# Mutating a minibinder against a YCII-related protein

The target is a YCII-related domain-containing protein from Candidatus Aeolococcus gillhamiae, possibly just one domain of it. The site spans a helical face, a loop and neighboring strands, mixing charged side chains with hydrophobic ones. All structures and binding effects here are computed, not measured.

Target sequence: MKYMLLIRSPADTPVRREDMLPRHEKFIEATGRRGKLVDGAELADVTTATTLRRQGNDTIVTDGPHAETKEHLGGYYLIDCADLDEAIEIGRDVPLVDGATLEIRPLVEH

Starting binder, 85 residues: GKEEIKESLERISKLFEKALEEETKEAFVEMLNAVRKFAEKYGLDKLVRKIGRILSKKEPITRLEIYLIYFSHERNANKLLKELQ

Modelled complex:
Amino acid sequence: MKYMLLIRSPADTPVRREDMLPRHEKFIEATGRRGKLVDGAELADVTTATTLRRQGNDTIVTDGPHAETKEHLGGYYLIDCADLDEAIEIGRDVPLVDGATLEIRPLVEH
Amino acid sequence: GKEEIKESLERISKLFEKALEEETKEAFVEMLNAVRKFAEKYGLDKLVRKIGRILSKKEPITRLEIYLIYFSHERNANKLLKELQ
Repeated sequence: MKYMLLIRSPADTPVRREDMLPRHEKFIEATGRRGKLVDGAELADVTTATTLRRQGNDTIVTDGPHAETKEHLGGYYLIDCADLDEAIEIGRDVPLVDGATLEIRPLVEH
Repeated sequence: GKEEIKESLERISKLFEKALEEETKEAFVEMLNAVRKFAEKYGLDKLVRKIGRILSKKEPITRLEIYLIYFSHERNANKLLKELQ
């Protein structure tokens, strides 16, 4: 089964991006060696976001992220593992700064 | 067949280690091109497109991208080897 690991961070984290990169490299290597890592990406700063909203027959385009978010999506991993218990085990190794969260979402299988 | 996939995996593993040790654009591009050629040969279209985007962007290629592409390759190569059993 495939799971999205969604990394959400506070907008004002003091931890520098380059200080976290070696931890992510270690996670990628460990998870990849197990054959469990499908994909991943780091997202650009939240100020680069563009939001499209459907309003009737119109689409409204605004600069910036969705206005209701207090934490911002900073990156993701896609993993392929046996079940949620394994997804949680893998997720424990994802580097997180203080105040960040990891959301684990299964992909829909058809 | 199987021998070609195994030889490609071994060669690309060496290019990955070289890329991380040297951290030069040339070493990064060499590994990415090797993975892209494999991906093209075996019809791994998503991987081909991802590598194309990395190679065509203006920003420098990062170590994180090298890690992600290498382990995507390793996973795909091992799946192909199992299918040929």

The binder works mainly through helix 4. Its Arg63, Leu64, Tyr67, Phe71 and Glu74 meet the target's helical face, while Leu68 and Arg75 reach the strands, as does Lys50 from helix 3. Each mutant is compared with its parent, the best design so far.

## Helix 4 and its surroundings

Leu64Met + Arg75Lys leaves computed binding about level, so the parent stays. Met64 keeps touching target Ile28 and adds Gly40, but Lys75 only grazes target Asp80, where arginine formed a salt bridge. The pose shifts, and binder Lys50 loses its bridge to target Asp39. Gains and losses may cancel.

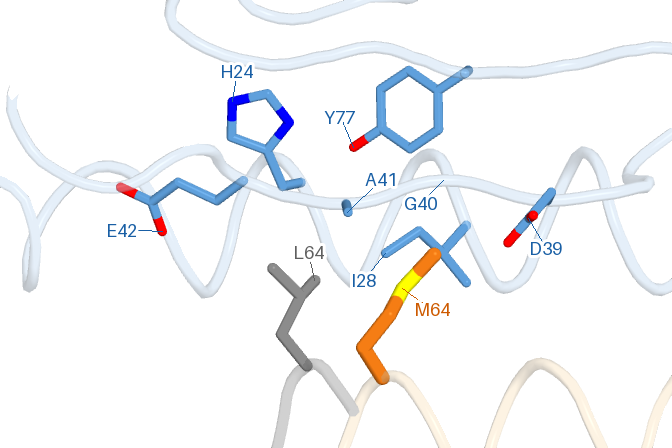
Leu64Met near target Ile28 and Gly40, with the old side chain in gray, the new one in orange and target residues in blue. Each close-up shows one of several predicted models, with close polar atoms joined by dashes; the discussion ignores those that don't recur across predictions.

Glu17Asp is predicted to be harmless, with no gain to carry forward. Neither acid at this helix 1 position makes a lasting contact with the target.

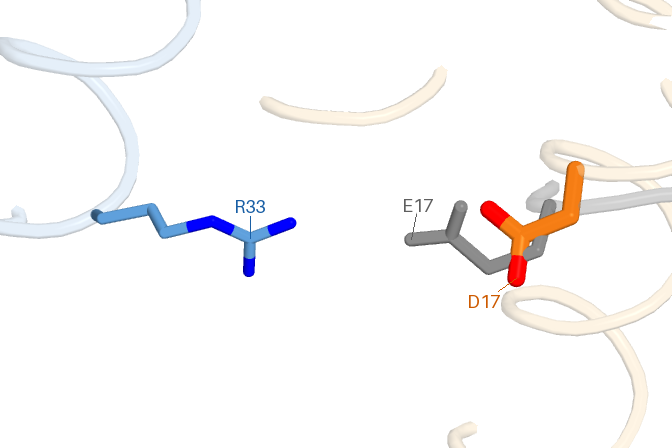
Glu17Asp, drawn with target Arg33.

## The salt bridges and the aromatic contact

With Lys50Arg + Arg63Val, computed binding goes down. Arg50 still pairs with target Asp39 but lacks lysine's hydrogen bond to the Gly40 backbone. Val63 touches target Glu25 without a charge to offer it, and binder Arg75 loses its bridge to target Asp80. Either mutation could be responsible.

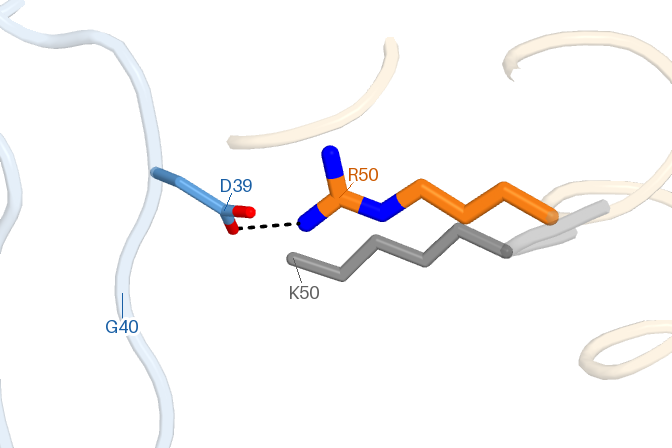
Lys50Arg beside target Asp39 and Gly40.

Arg63Leu alone is disfavored by the calculation. Leucine still lies against target Glu25, but the salt bridge is gone, which suggests that arginine's charge matters as well as its bulk.

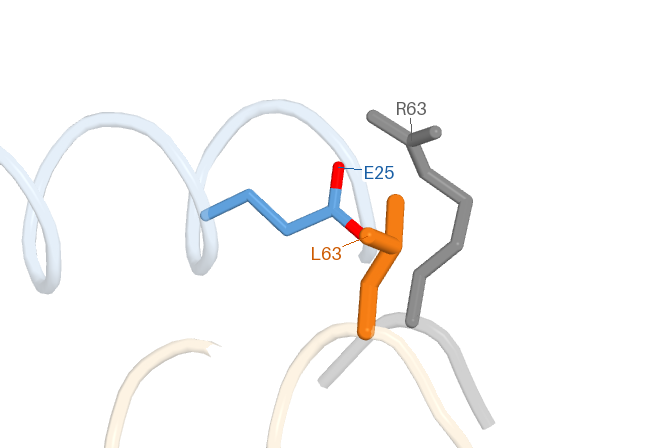
Arg63Leu beside target Glu25.

Arg63Met + Phe71Tyr is predicted to be harmful. Tyr71 keeps phenylalanine's contacts with target Glu29, Gly32 and Arg33, whereas Met63 hardly reaches Glu25. The missing salt bridge is again the likelier cause.

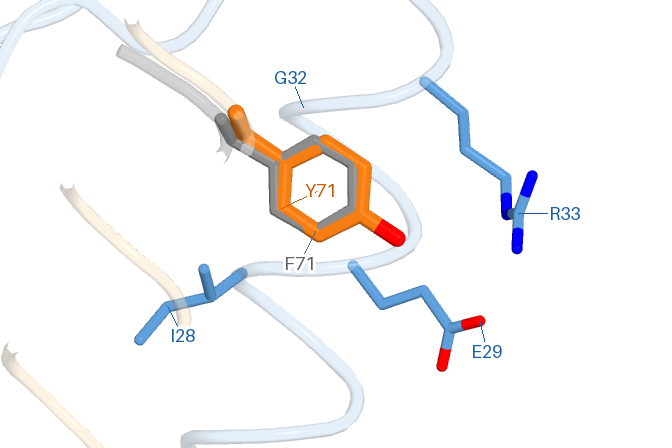
Phe71Tyr among target Ile28, Glu29, Gly32 and Arg33.

For Arg63Ala + Phe71Val, computed binding drops sharply. No reliable complex emerges, so there are no new contacts to read. The pair removes both the bridge to target Glu25 and the ring over Gly32, where the absence of a side chain leaves room for a flat group.

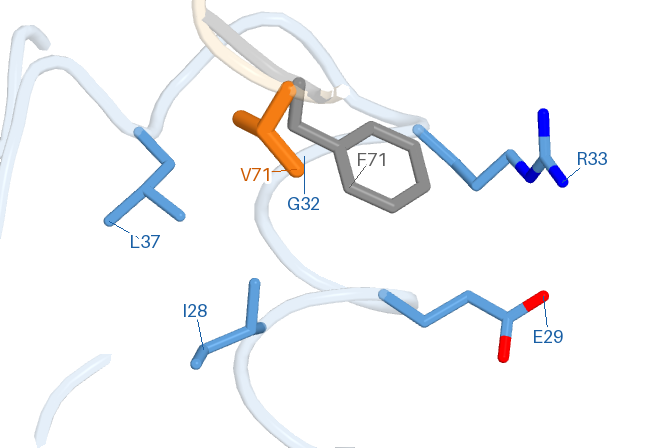
Phe71Val laid onto the parent's pose, near target Glu29, Gly32 and Arg33.

Leu64Met + Phe71Ile is strongly disfavored, again without a trustworthy pose. Met64 was tolerated in an earlier pair, so suspicion falls on Ile71, whose branched shape may be a poor substitute for a ring.

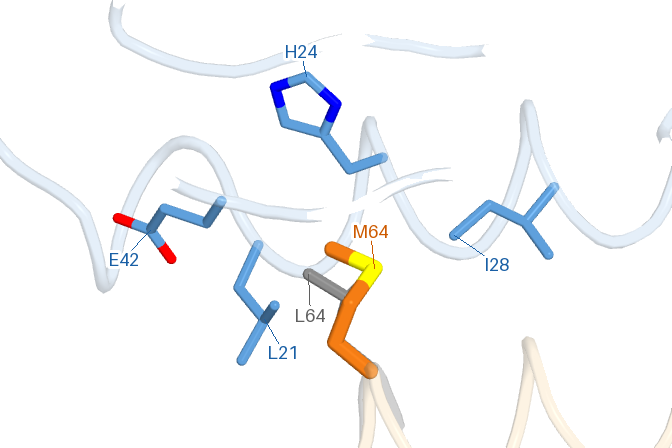
Leu64Met with target Leu21, His24, Ile28 and Glu42.

## The side facing the strands

Ser72Leu is predicted to be helpful and becomes the parent. Serine only brushes target Val38, while leucine settles against it. The added hydrophobic contact apparently outweighs binder Tyr67 and Leu68 losing touch with target Ile28.

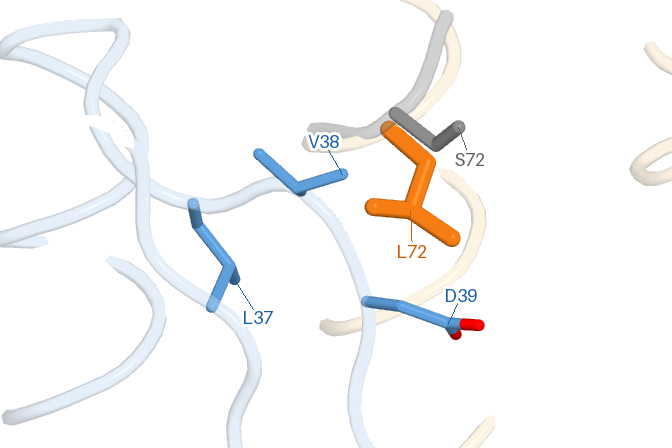
Ser72Leu beside target Leu37, Val38 and Asp39.

With Lys37Ser + Arg75Tyr, computed binding goes up, and both mutations are kept. Binder position 37, in helix 2, makes no stable contact before or after. Arg75 had a salt bridge to target Asp80 and a hydrogen bond to the Gly35 backbone. Tyr75 instead lies against Leu37, Val38 and Asp80 and hydrogen-bonds to that acid. Binder Lys46 and Leu72 also reach target Asp39, though binder Lys79 nears the like charge of target Lys2. A ring with a polar tip plausibly suits this mixed patch, but neither mutation is tested alone.

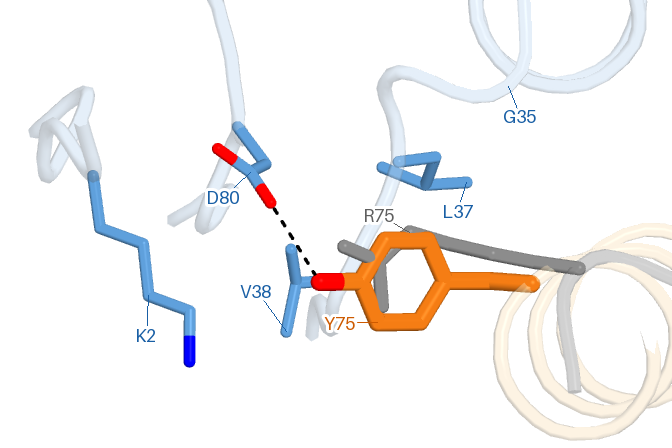
Arg75Tyr among target Gly35, Leu37, Val38 and Asp80.

Leu68Met + Tyr75Leu is predicted to be very harmful. Met68 spreads beyond leucine's contact with target Gly40 to Ile28, Leu37, Asp39 and Tyr77. Leu75, however, touches only target Gly35, giving up tyrosine's packing and hydrogen bond. That loss may dominate, or methionine may crowd its neighbors.

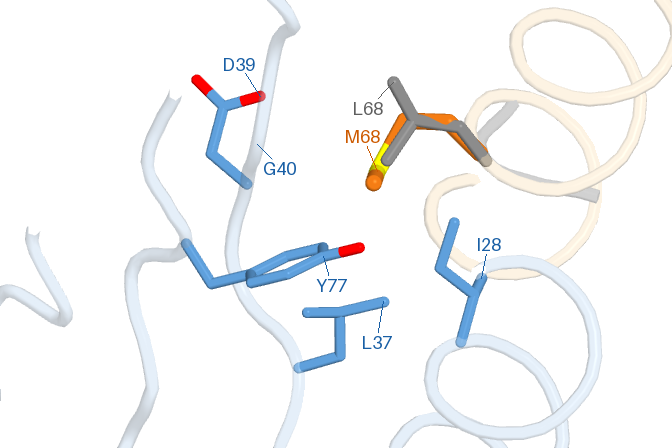
Leu68Met among target Ile28, Leu37, Asp39, Gly40 and Tyr77.

The calculation heavily disfavors Leu68Glu + Phe71Leu and cannot place this binder reliably. Glu68 would put an acid against target Gly40, near the acidic Asp39, while Leu71 removes the ring from the helical face. Both are plausible liabilities.

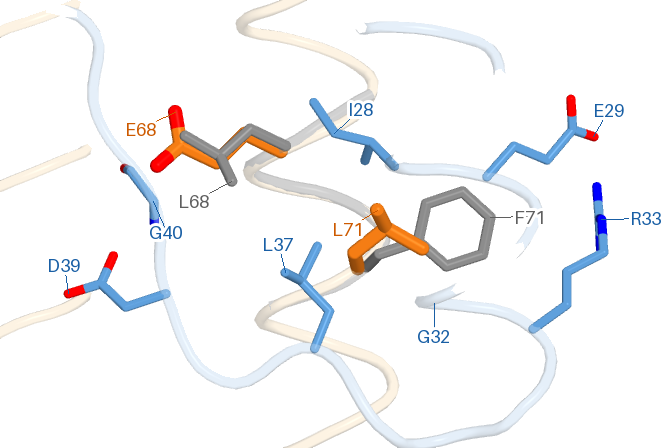
Leu68Glu + Phe71Leu laid onto the parent's pose, near target Ile28, Gly32, Asp39 and Gly40.

## The helical face and the middle of the site

Thr62Glu + Phe71Tyr is favored by the calculation and becomes the parent. Thr62, in the loop before helix 4, had no regular partner, but Glu62 forms a salt bridge with target Arg17. Binder Leu64 also gains a backbone hydrogen bond to target Glu25. Tyr71 covers target Ile28, Glu29, Gly32 and Arg33 just as phenylalanine did. The new bridge is the more obvious explanation, although the two mutations are not separated.

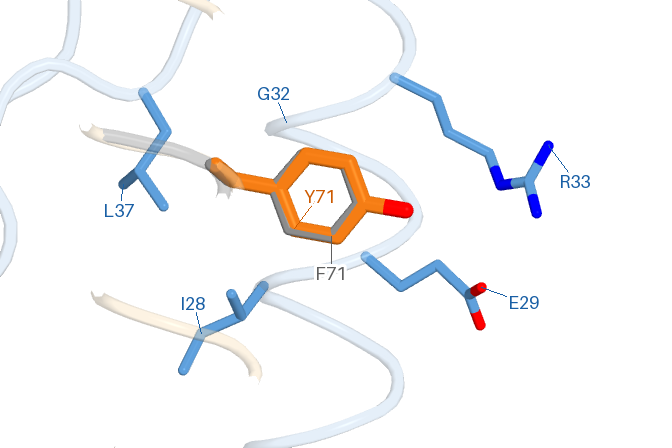
Phe71Tyr with target Ile28, Glu29, Gly32, Arg33 and Leu37.

Tyr71Glu lowers computed binding. Glutamate still touches target Ile28, Glu29 and Gly32, but it loses Arg33 despite their opposite charges. The backbone hydrogen bond from binder Leu64 also disappears. A flexible acid probably covers this surface less well than a ring.

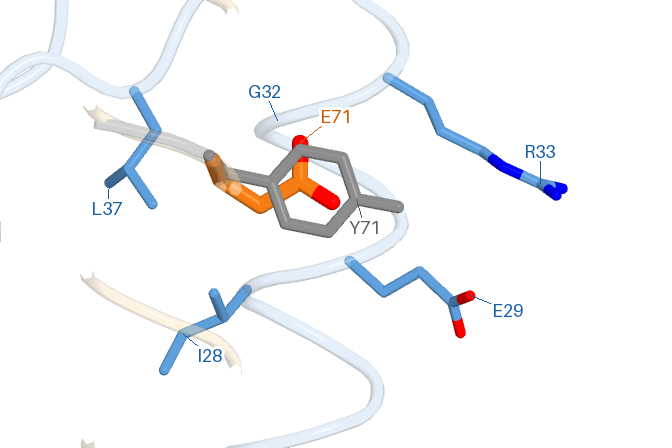
Tyr71Glu near target Ile28, Glu29, Gly32 and Arg33.

Leu64Phe + Leu68Tyr is predicted to be harmful. Phe64 keeps target Glu25 but trades His24 and Ile28 for Leu21 and loses the backbone hydrogen bond. Tyr68 adds hydrogen bonds to target Asp39 and the Gly40 backbone, while binder Lys50 loses its own bond to Gly40. Binder Tyr71 and Leu72 shed contacts too, so the larger rings may disturb the surrounding fit.

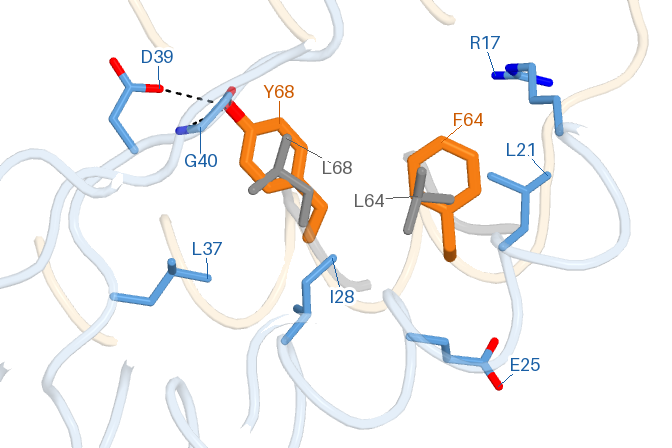
Leu64Phe + Leu68Tyr with target Leu21, Glu25, Ile28, Asp39 and Gly40.

With Tyr71Leu, computed binding falls steeply, and no dependable pose is found. This single mutation shows that a hydrophobic side chain is not enough here. The broad, flat ring spanning target Ile28 to Arg33 seems to be what counts.

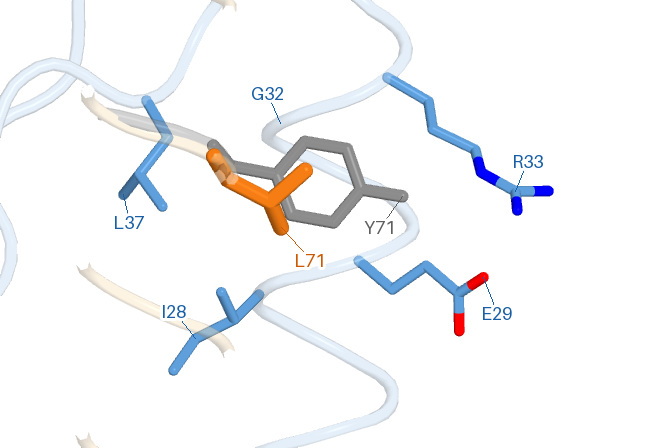
Tyr71Leu near target Ile28, Glu29, Gly32 and Arg33.

Leu64Phe + Leu68Ala is strongly disfavored. Phe64 again leaves target His24 and Ile28 for Leu21, this time keeping the backbone hydrogen bond. Ala68 loses target Gly40 and scarcely meets Ile28, while binder Leu72 and Tyr75 lose target Asp39 and Leu37, respectively. Phe64 fares less badly alongside Tyr68, which suggests that alanine leaves position 68 underfilled.

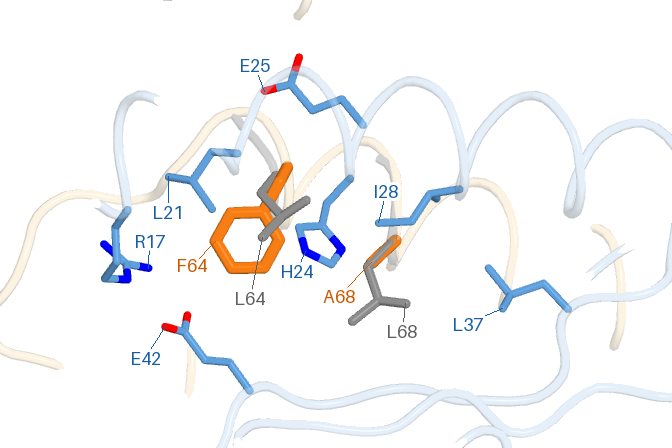
Leu64Phe + Leu68Ala with target Leu21, His24, Glu25, Ile28 and Leu37.

Tyr71Lys is predicted to be very harmful. Lysine gains a salt bridge to target Glu29 and retains Ile28 and Gly32, but the Arg33 contact and binder Leu64's backbone hydrogen bond are lost. The bridge evidently cannot replace the ring, and repulsion from target Arg33 may explain why lysine does worse than glutamate.

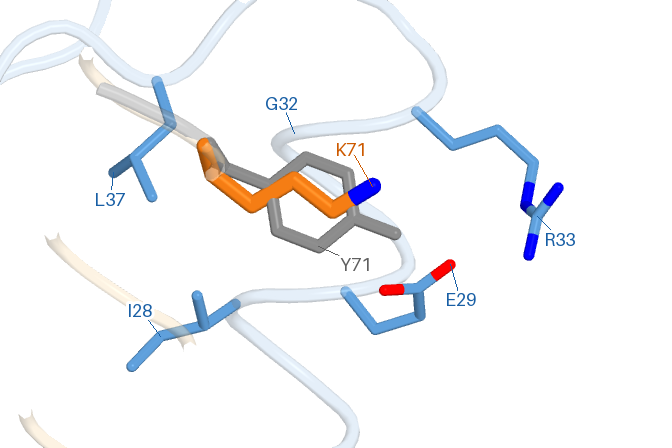
Tyr71Lys near target Ile28, Glu29, Gly32 and Arg33.

## The whole interface

The best design carries Lys37Ser + Thr62Glu + Phe71Tyr + Ser72Leu + Arg75Tyr. Its predicted binding is far better than the starting binder's, and its interface is modelled with confidence.

Final sequence: GKEEIKESLERISKLFEKALEEETKEAFVEMLNAVRSFAEKYGLDKLVRKIGRILSKKEPIERLEIYLIYYLHEYNANKLLKELQ

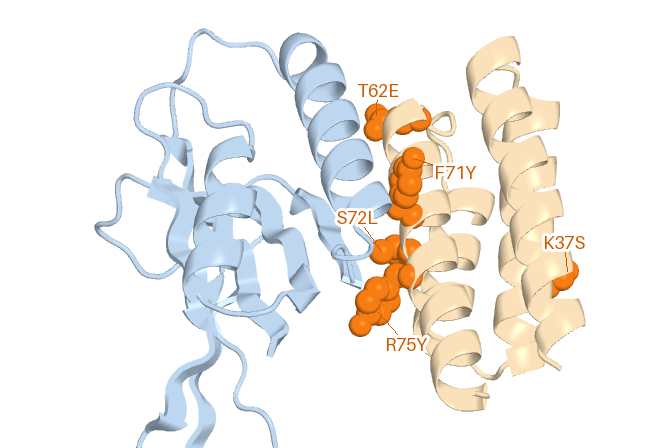
The final complex, with the target in pale blue, the binder in pale orange and side chains that differ from the start as orange spheres.

The predictions favor a binder with an aromatic ring at position 71, phenylalanine or tyrosine, lying across target Gly32 and its neighbors. On the strand side they favor leucine at 72 against target Val38 and, on evidence from paired mutations, tyrosine at 75 to cover Leu37 and Val38 while hydrogen-bonding to Asp80. Leucine remains the choice at 64 and 68, with methionine apparently tolerated at 64.

Around this core, the favored charges complement the target's: binder Arg63 for Glu25, Lys50 for Asp39 and probably Glu62 for Arg17. The calculations argue against aliphatic or charged residues at 71, hydrophobic replacements for Arg63 and, less certainly, a bulky ring at 64 or a tiny or acidic residue at 68. An extra salt bridge or hydrogen bond is not predicted to pay when it comes at the expense of the central packing.